Q: What is the target?

A: It is an Imm8 family immunity protein from Paenibacillaceae, and the binder is an antibody Fv.

Q: Here is the target sequence: MMIVPVLKETHTFYEPEFEDDFCISVVADIGIQDSDGADQFYFSVISPIALKKLLEEDQIISGRGYLISSKFNLELVRAQISKMLTECIRPTWEEAAQAINRHLCWEYDNIQYETLDEALEKISEQK

And here is the starting antibody: VH: QVQLVQSGAEVKKPGASVKVSCKAFGYNFTQSYIHWVRQAPGQGLEWVGWIKISNGNTNYAQKFQGRVTMTRDTSISTAYMELSRLRSDDTAVYYCARSLHGFPILNIWGQGTMVTVSS VL: DIQMTQSPSSVSASVGDRVTIACRASESVKNLLNWYQQRPGKAPQLLIYAAKYLQSGVPSRFSGSGSGTDFTLTINSLQPEDFATYYCQQAYSDPWTFGGGTKLEIK

Predicted complex (target, then binder):
């Protein structure tokens, strides 16, 4: 049986003040098809103008956690997320969430920054 | 487990300085802000300022400008707040709290550090 | 600076009651208003963000509403573990500011 992740809700913090200059932070509630509950995944919808401003502070930024769009349209954002989720069907929720985490920032995304030594300590502590 | 762990309680005399540490576990420290919020005994919460971990930029509440310095050491995932020229009304619990870039929420808090200023 | 005014400063209520806490900003903070719960001797914990969304793990008996300057936290069917102090906080502009708090006491 495969876990089919679906987008449940999107929550925004800001409203765009300008049609072509925005960076809107979004929380996506993503859960299992036909089940209650969701985990939170973080991302931003950023315009080219706002992206250029961000790059003036940092010469290089990671593209993970961004959707680049010429205008803010929440329905198009939801459609894009739903399309991405079709590539994240996995046998378990954790595996599906990790697949989603390649694109969006999962609220429980602490494993990717664990050092090898820290991981080995956790294994020895579990004995 | 995402966690912020702060240094222990401090007792200081007026005029001294205190430096409180806040060590982050379980998340990418450099993609966050660390905020400092204090709470005097029996009182509410008061925002002191933030440090942007990626570049070290800071912003302090006006009443602390000139007395507070926030720093970080990314090699040990630790933020610091130093408050100088202490006076008795600086007696408070000092909390560190995290916000992710672009998300204006304090979703992870340290346990607090009691700083007592008395002669 | 944006001033945040909470009312009431304290409230005494029974298990099962509905409690409403108000928060008013001195100028518009749009939807950038958060609620925190602080139990005695503990750090604050995020309860509601962006005026109305529940933080992960928060029971559905909590709800938030409002925008602009006037905001409300509601607890439906109060439980003993809800004994705490509640703070609103605007994150619209620096300095981020908190309301004075509302202490909820269970009769």
């Amino acid at each position: 049986m495969m876990i089919v992740p679906v987008l449940k809700e999107t929550h925004t913090f800001y409203e765009p003040e300008f049609e072509d200059d925005f960076c809107i932070s979004v929380v996506a509630d993503i859960g299992i098809q036909d089940s209650d509950g969701a985990d939170q995944f973080y991302f931003s919808v950023i315009s080219p103008i706002a992206l250029k401003k961000l790059l003036e502070e940092d010469q290089i930024i990671s593209g993970r956690g961004y959707l680049i769009s010429s205008k803010f349209n929440l329905e198009l954002v939801r459609a894009q997320i739903s399309k991405m989720l079709t590539e994240c069907i996995r046998p378990t929720w954790e595996e599906a969430a990790q697949a989603i985490n390649r694109h969006l920032c999962w609220e429980y995304d602490n494993i990717q920054y664990e050092t090898l030594d820290e991981a080995l300590e956790k294994i020895s502590e579990q004995k | 487990q995402v966690q912020l762990v702060q240094s222990g309680a401090e007792v200081k005399k007026p005029g001294a300085s205190v430096k409180v540490s806040c060590k982050a576990f379980g998340y990418n420290f450099t993609q966050s802000y660390i905020h400092w919020v204090r709470q005097a005994p029996g009182q509410g919460l008061e925002w002191v300022g933030w440090i942007k971990i990626s570049n070290g930029n800071t912003n302090y509440a006006q009443k602390f400008q000139g007395r507070v310095t926030m720093t970080r050491d990314t090699s040990i995932s630790t933020a610091y707040m130093e408050l100088s020229r202490l006076r008795s009304d600086d007696t408070a619990v000092y909390y560190c709290a995290r916000s992710l870039h672009g998300f204006p929420i304090l979703n992870i808090w340290g346990q607090g550090t009691m700083v007592t200023v008395s002669s | 600076d944006i001033q945040m005014t909470q009312s009431p400063s304290s409230v005494s209520a029974s298990v099962g009651d509905r409690v409403t806490i108000a928060c008013r900003a001195s100028e518009s903070v749009k939807n950038l208003l958060n609620w925190y719960q602080q139990r005695p001797g503990k750090a604050p914990q995020l309860l509601i963000y962006a005026a109305k969304y529940l933080q992960s793990g928060v029971p559905s008996r909590f709800s938030g509403s409002g925008s602009g300057t006037d905001f409300t936290l509601t607890i439906n069917s109060l439980q003993p573990e809800d004994f705490a102090t509640y703070y609103c906080q605007q994150a619209y502009s620096d300095p981020w500011t908190f309301g004075g708090g509302t202490k909820l006491e269970i009769k």

Where do they meet?

A: With each chain numbered sequentially, the site covers target strand residues H11, S25, V27, Q40 and Y42, along with loop residues such as F13, Y14 and E107. All structures and binding effects here are computed estimates, untested by experiment. Each candidate is made from and compared with the incumbent, the best design so far.

Q: What does light-chain N31F do?

A: N31, in CDR-L1, hydrogen-bonds to the backbone of target F13. With phenylalanine, predicted affinity is about the same, so the incumbent stays. The ring finds no stable contact, which suggests the hydrogen bond is dispensable.

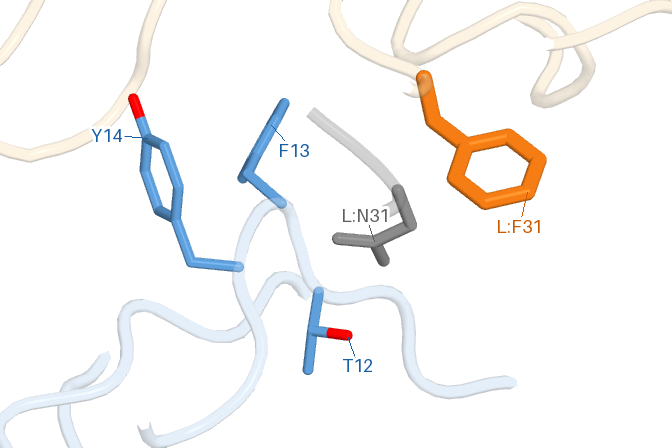
Light-chain N31F is shown with the old side chain gray, the new one orange, and target T12, F13 and Y14 blue. These views use one predicted model apiece and draw its polar contacts as dashes; the discussion ignores those that don't recur across predictions.

Q: And heavy-chain Y27W?

A: Y27, in CDR-H1, only grazes target Y113. The candidate comes out level in the prediction and is not kept. Tryptophan makes no lasting contact, so its larger ring apparently adds nothing.

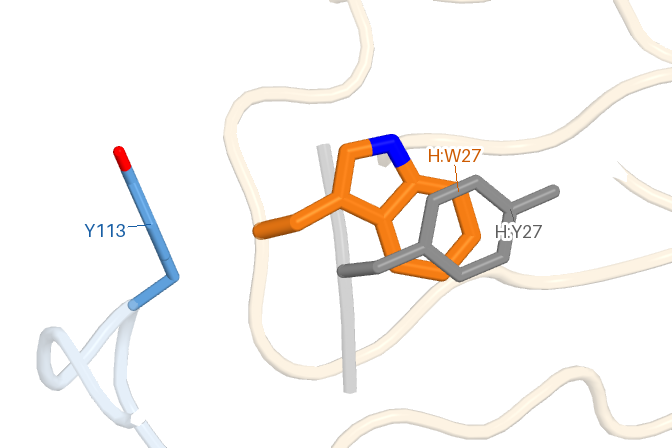
Heavy-chain Y27W is shown near target Y113.

Q: What about heavy-chain Q31R/light-chain N31I?

A: Heavy-chain Q31, in CDR-H1, has no consistent partner, while light-chain N31 has its bond to target F13. The pair is predicted to bind more tightly and becomes the incumbent. Arginine hydrogen-bonds to the backbone of target R64, and isoleucine rests against F13, a nonpolar contact that the bulkier phenylalanine misses. This candidate alone cannot tell us which edit matters.

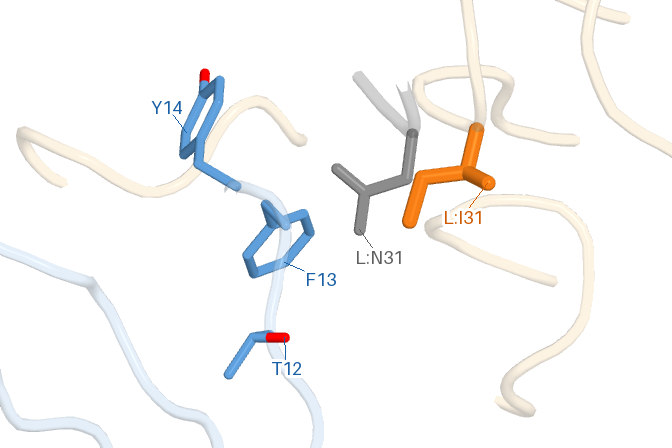
Light-chain N31I is shown beside target T12, F13 and Y14.

Q: How does heavy-chain F103H fare?

A: F103, in CDR-H3, nestles among target F13, S25, V26, V27 and Y42. Histidine comes out far behind in the prediction. It still touches F13, S25 and Y42 and hydrogen-bonds to the backbone of target F43, but leaves both valines, and heavy-chain G102 loses its bond to S25. A smaller, polar ring probably suits this largely hydrophobic patch poorly, even with new polar contacts elsewhere.

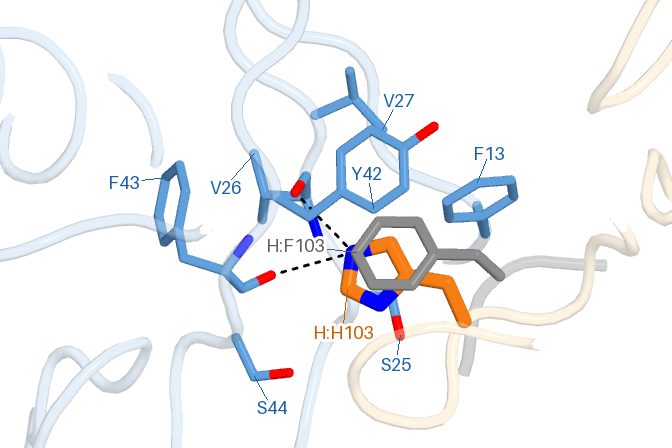
Heavy-chain F103H is shown among target F13, S25, V27, Y42 and F43.

Q: What happens with heavy-chain P104N?

A: P104, also in CDR-H3, lies against target F13 and Y14. Predicted affinity is much lower after the edit. Asparagine merely brushes F13, so it likely gives up both proline's fit against the aromatic rings and its restraint on the loop.

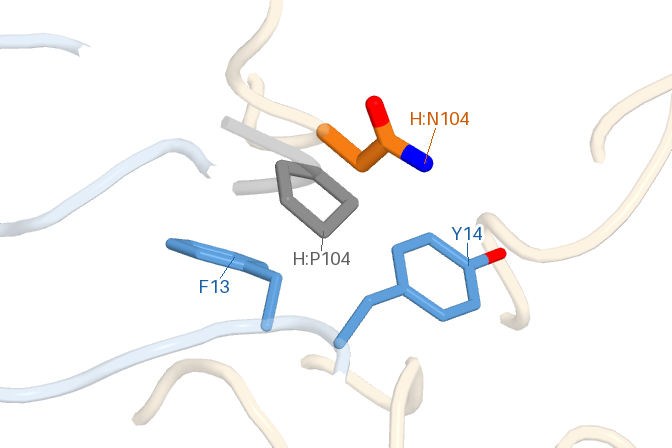
Heavy-chain P104N is shown with target F13 and Y14.

Q: And light-chain Y53N?

A: Y53, in CDR-L2, leans on target H11. The edit is expected to reduce affinity. Asparagine still touches H11 and hydrogen-bonds to it, but light-chain Y49 loses its own bond to that histidine. One bond seems simply to replace another, while a broad aromatic surface is lost.

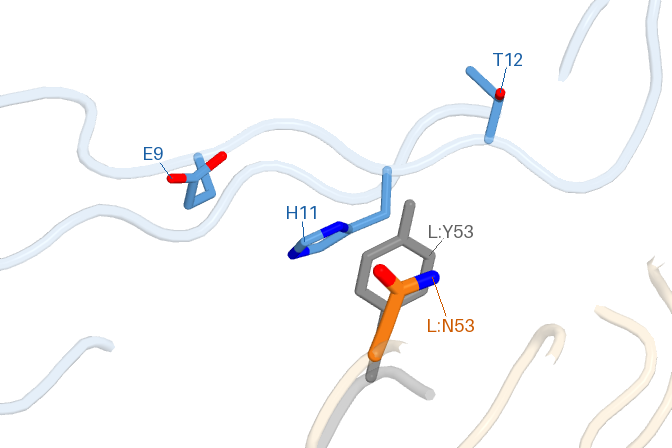
Light-chain Y53N is shown near target E9, H11 and T12.

Q: What does heavy-chain F103K do?

A: The incumbent's F103 sits among the target's valines and aromatic rings. The lysine candidate is predicted to bind far more weakly. No reliable bound arrangement emerges, so its contacts cannot be read, though burying a charge there would plausibly be costly.

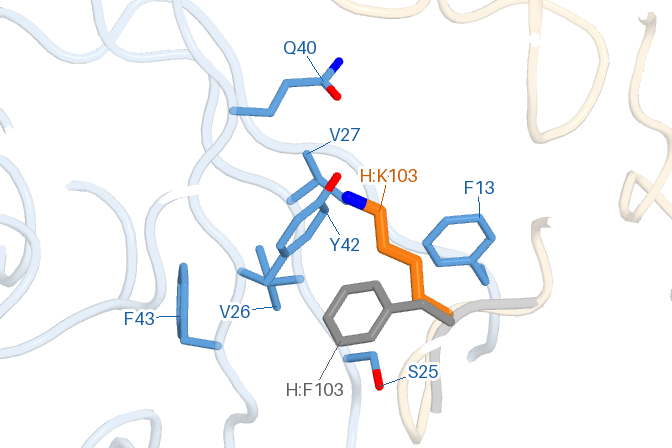
Heavy-chain F103K is overlaid on the earlier design's pose, near target F13, V27 and Y42.

Q: And the opposite charge, heavy-chain F103E?

A: It replaces the same ring, which touches target F13, V27 and Y42. Glutamate is computed to be strongly unfavorable. The antibody's placement is again uncertain, and the patch appears to accept neither charge.

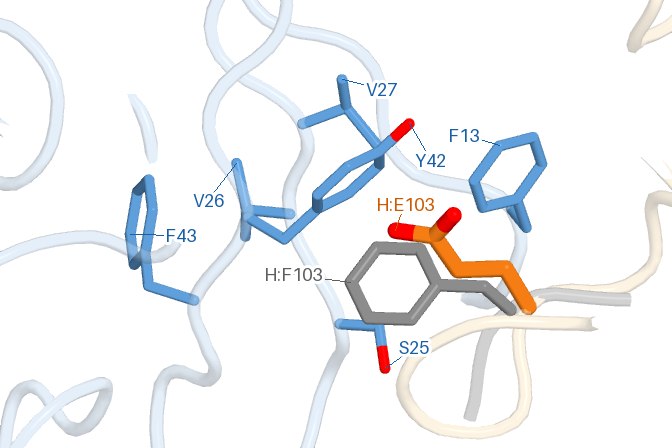
Heavy-chain F103E is shown with target F13, V27 and Y42.

Q: What about heavy-chain F103L?

A: Phenylalanine spans target S25 through V27 as well as F13 and Y42. With leucine, predicted affinity is far lower. It keeps F13, V27 and Y42 but misses S25 and V26, and the bond from heavy-chain G102 to S25 disappears. Hydrophobicity alone seems insufficient without the ring's size and flat shape.

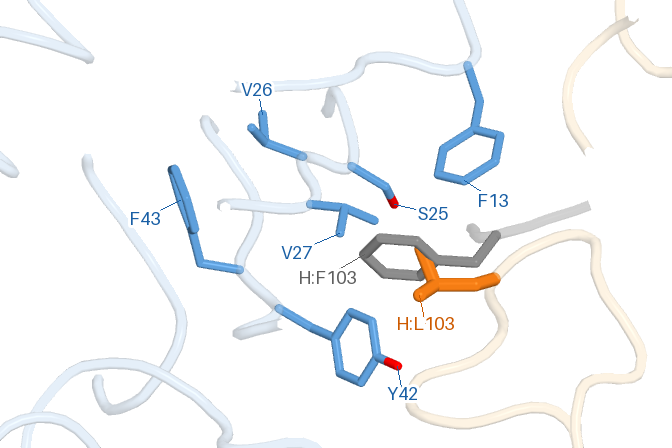
Heavy-chain F103L is shown among target F13, S25, V26, V27 and Y42.

Q: How does heavy-chain F103M/light-chain A50D fare?

A: Heavy-chain F103 fills its patch, and light-chain A50, in CDR-L2, also touches target F13. The pair falls far behind in the prediction and has no trustworthy pose. Losing the ring or placing a charge beside F13 could each be responsible, and their effects cannot be separated.

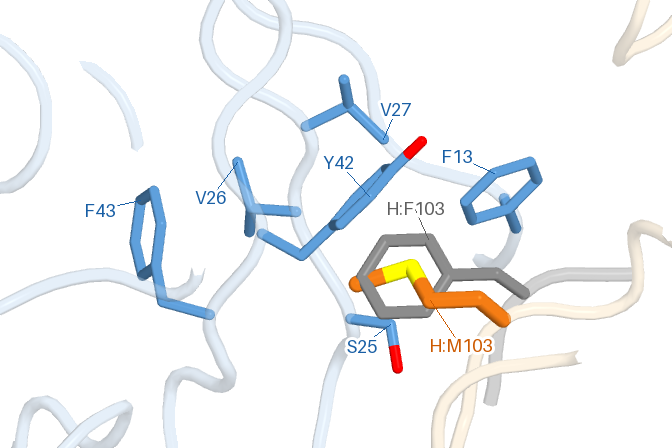
Heavy-chain F103M is shown with target F13, V27 and Y42.

Q: And heavy-chain G102L?

A: G102, in CDR-H3, hydrogen-bonds through its backbone to target S25. This candidate is predicted to bind more weakly. Yet leucine keeps the bond and reaches target C23, while heavy-chain F103 adds a contact with target F43. The contacts do not explain the result; perhaps the loop needs glycine's backbone freedom.

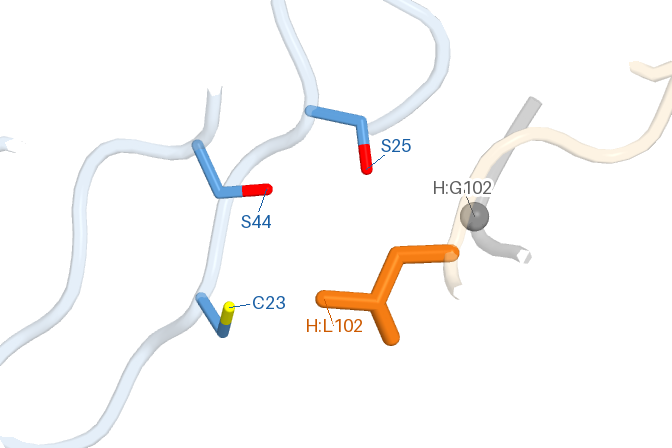
Heavy-chain G102L is shown beside target C23, S25 and S44.

Q: What happens on reverting with heavy-chain R31Q?

A: R31 bonds to the backbone of target R64. Predicted affinity is essentially unchanged, and the incumbent keeps arginine. Glutamine only skims target S62. Since this candidate differs from the start by light-chain N31I alone, that edit probably supplies most of the earlier pair's gain.

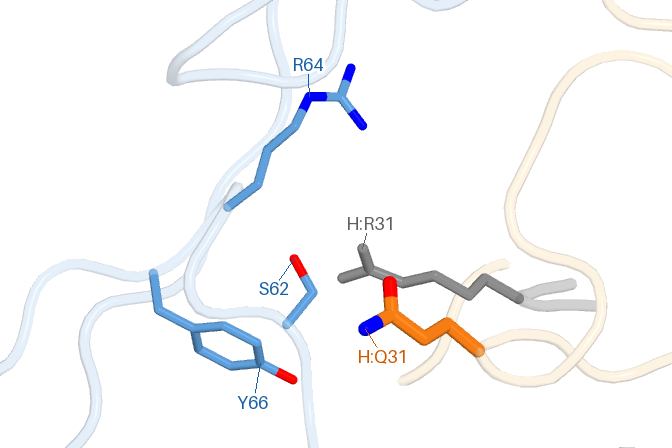
Heavy-chain R31Q is shown near target S62, R64 and Y66.

Q: What does heavy-chain I105F do?

A: I105, in CDR-H3, contacts target F13. The edit is expected to enhance affinity and joins the incumbent. Phenylalanine meets the same residue, so the likely benefit is a better fit, with a broad ring against an aromatic partner.

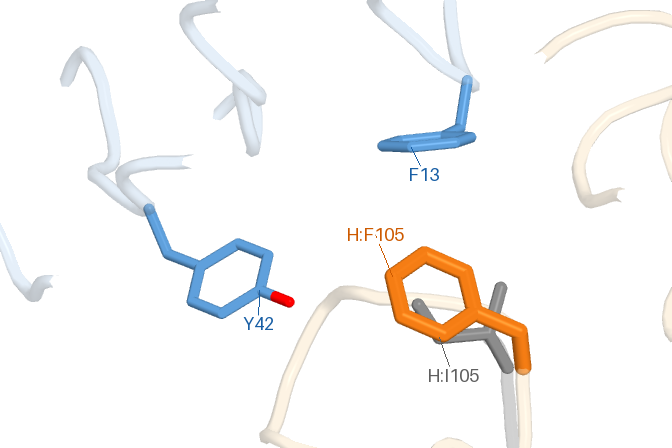
Heavy-chain I105F is shown with target F13 and Y42.

Q: And heavy-chain P104M?

A: Proline touches both target F13 and Y14. Methionine is computed to be highly unfavorable. It hardly reaches F13, and light-chain L32 loses contact with Y14. New polar contacts with target E57 apparently cannot make up for exchanging a compact ring for a flexible chain.

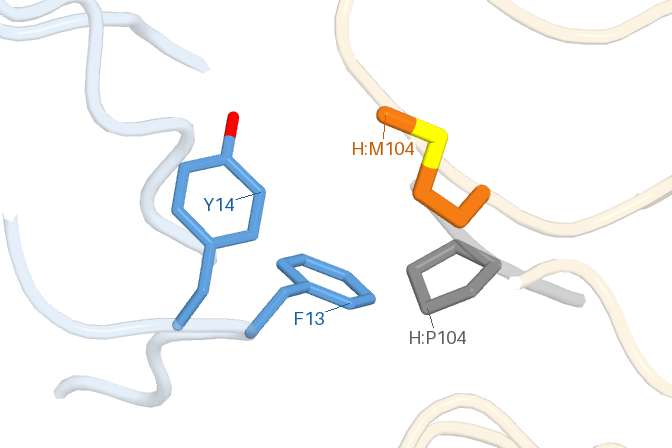
Heavy-chain P104M is shown beside target F13 and Y14.

Q: What about heavy-chain N28D?

A: N28, in CDR-H1, rests against target Y113. The candidate comes out ahead in the prediction and becomes the incumbent. Aspartate keeps that contact, while the backbones of heavy-chain Q1 and G26 gain hydrogen bonds to target N110. The benefit may be indirect, with this edge of the antibody settling against the target loop.

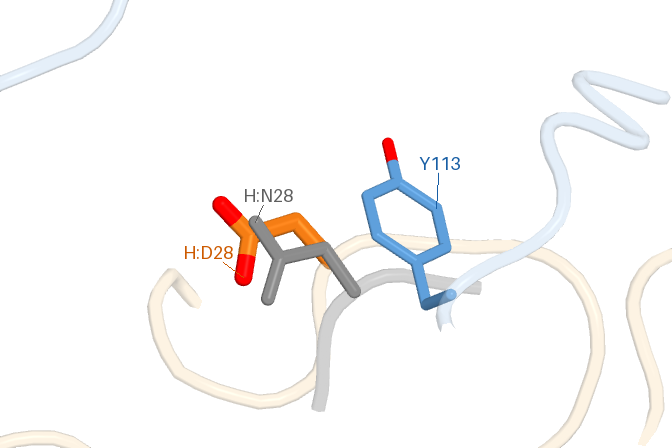
Heavy-chain N28D is shown next to target Y113.

Q: How does heavy-chain G26D/light-chain S56D fare?

A: Heavy-chain G26, in CDR-H1, has that backbone bond to target N110, and light-chain S56, in CDR-L2, hydrogen-bonds to target E107. Predicted affinity is lower for the pair. Heavy-chain D26 makes only glancing contacts, and both bonds to N110 vanish. Light-chain D56 bonds to target Y108 but sits near the acidic target residues D39 and E107. Charge repulsion, the lost bonds or both may be responsible.

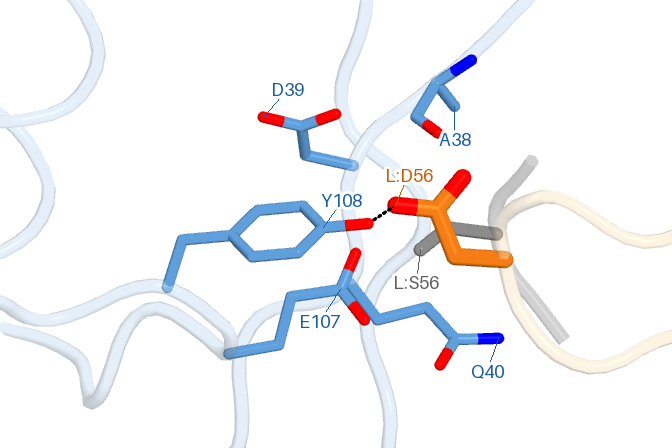
Light-chain S56D is shown among target D39, E107 and Y108.

Q: And heavy-chain P104V?

A: P104 fits against target F13 and Y14. Valine is expected to reduce affinity sharply. It retains just a faint touch on Y14, suggesting that even a small nonpolar residue cannot reproduce proline's shape and backbone constraint.

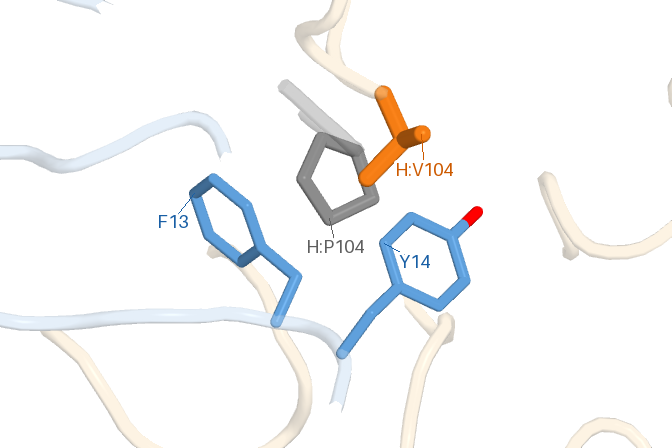
Heavy-chain P104V is shown with target F13 and Y14.

Q: Which design is best overall?

A: The incumbent carrying heavy-chain N28D/Q31R/I105F and light-chain N31I is predicted to bind far more tightly than the start, with a confidently modeled interface. Its sequence is: VH: QVQLVQSGAEVKKPGASVKVSCKAFGYDFTRSYIHWVRQAPGQGLEWVGWIKISNGNTNYAQKFQGRVTMTRDTSISTAYMELSRLRSDDTAVYYCARSLHGFPFLNIWGQGTMVTVSS VL: DIQMTQSPSSVSASVGDRVTIACRASESVKILLNWYQQRPGKAPQLLIYAAKYLQSGVPSRFSGSGSGTDFTLTINSLQPEDFATYYCQQAYSDPWTFGGGTKLEIK

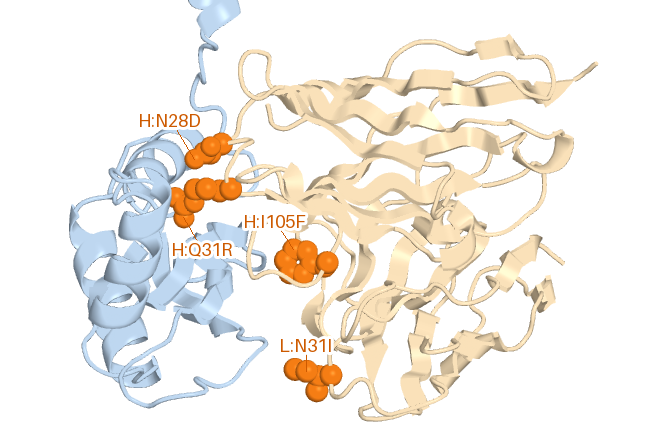
The whole final complex is shown with the target pale blue, the binder pale orange, and side chains that differ from the start as orange spheres.

Q: What does this target want from a binder?

A: The predictions favor a closely fitted nonpolar surface around target F13, Y14, V27 and Y42. Heavy-chain CDR-H3 supplies its core: glycine at 102, phenylalanine at 103, proline at 104 and phenylalanine at 105, which touches both F13 and Y42 in the final model. They also favor isoleucine at light-chain 31, although its contact with F13 comes and goes, and tyrosine at light-chain 53 against target H11. At the edge, they prefer aspartate at heavy-chain 28, while heavy-chain 31 accepts arginine or glutamine.

They argue against charged, polar or smaller replacements for heavy-chain F103, against replacing heavy-chain P104, and against bulk at heavy-chain 102. Adding acids at heavy-chain 26 and light-chain 56 together is also disfavored. In these models, extra polar contacts do not compensate for disturbing the packing at the core.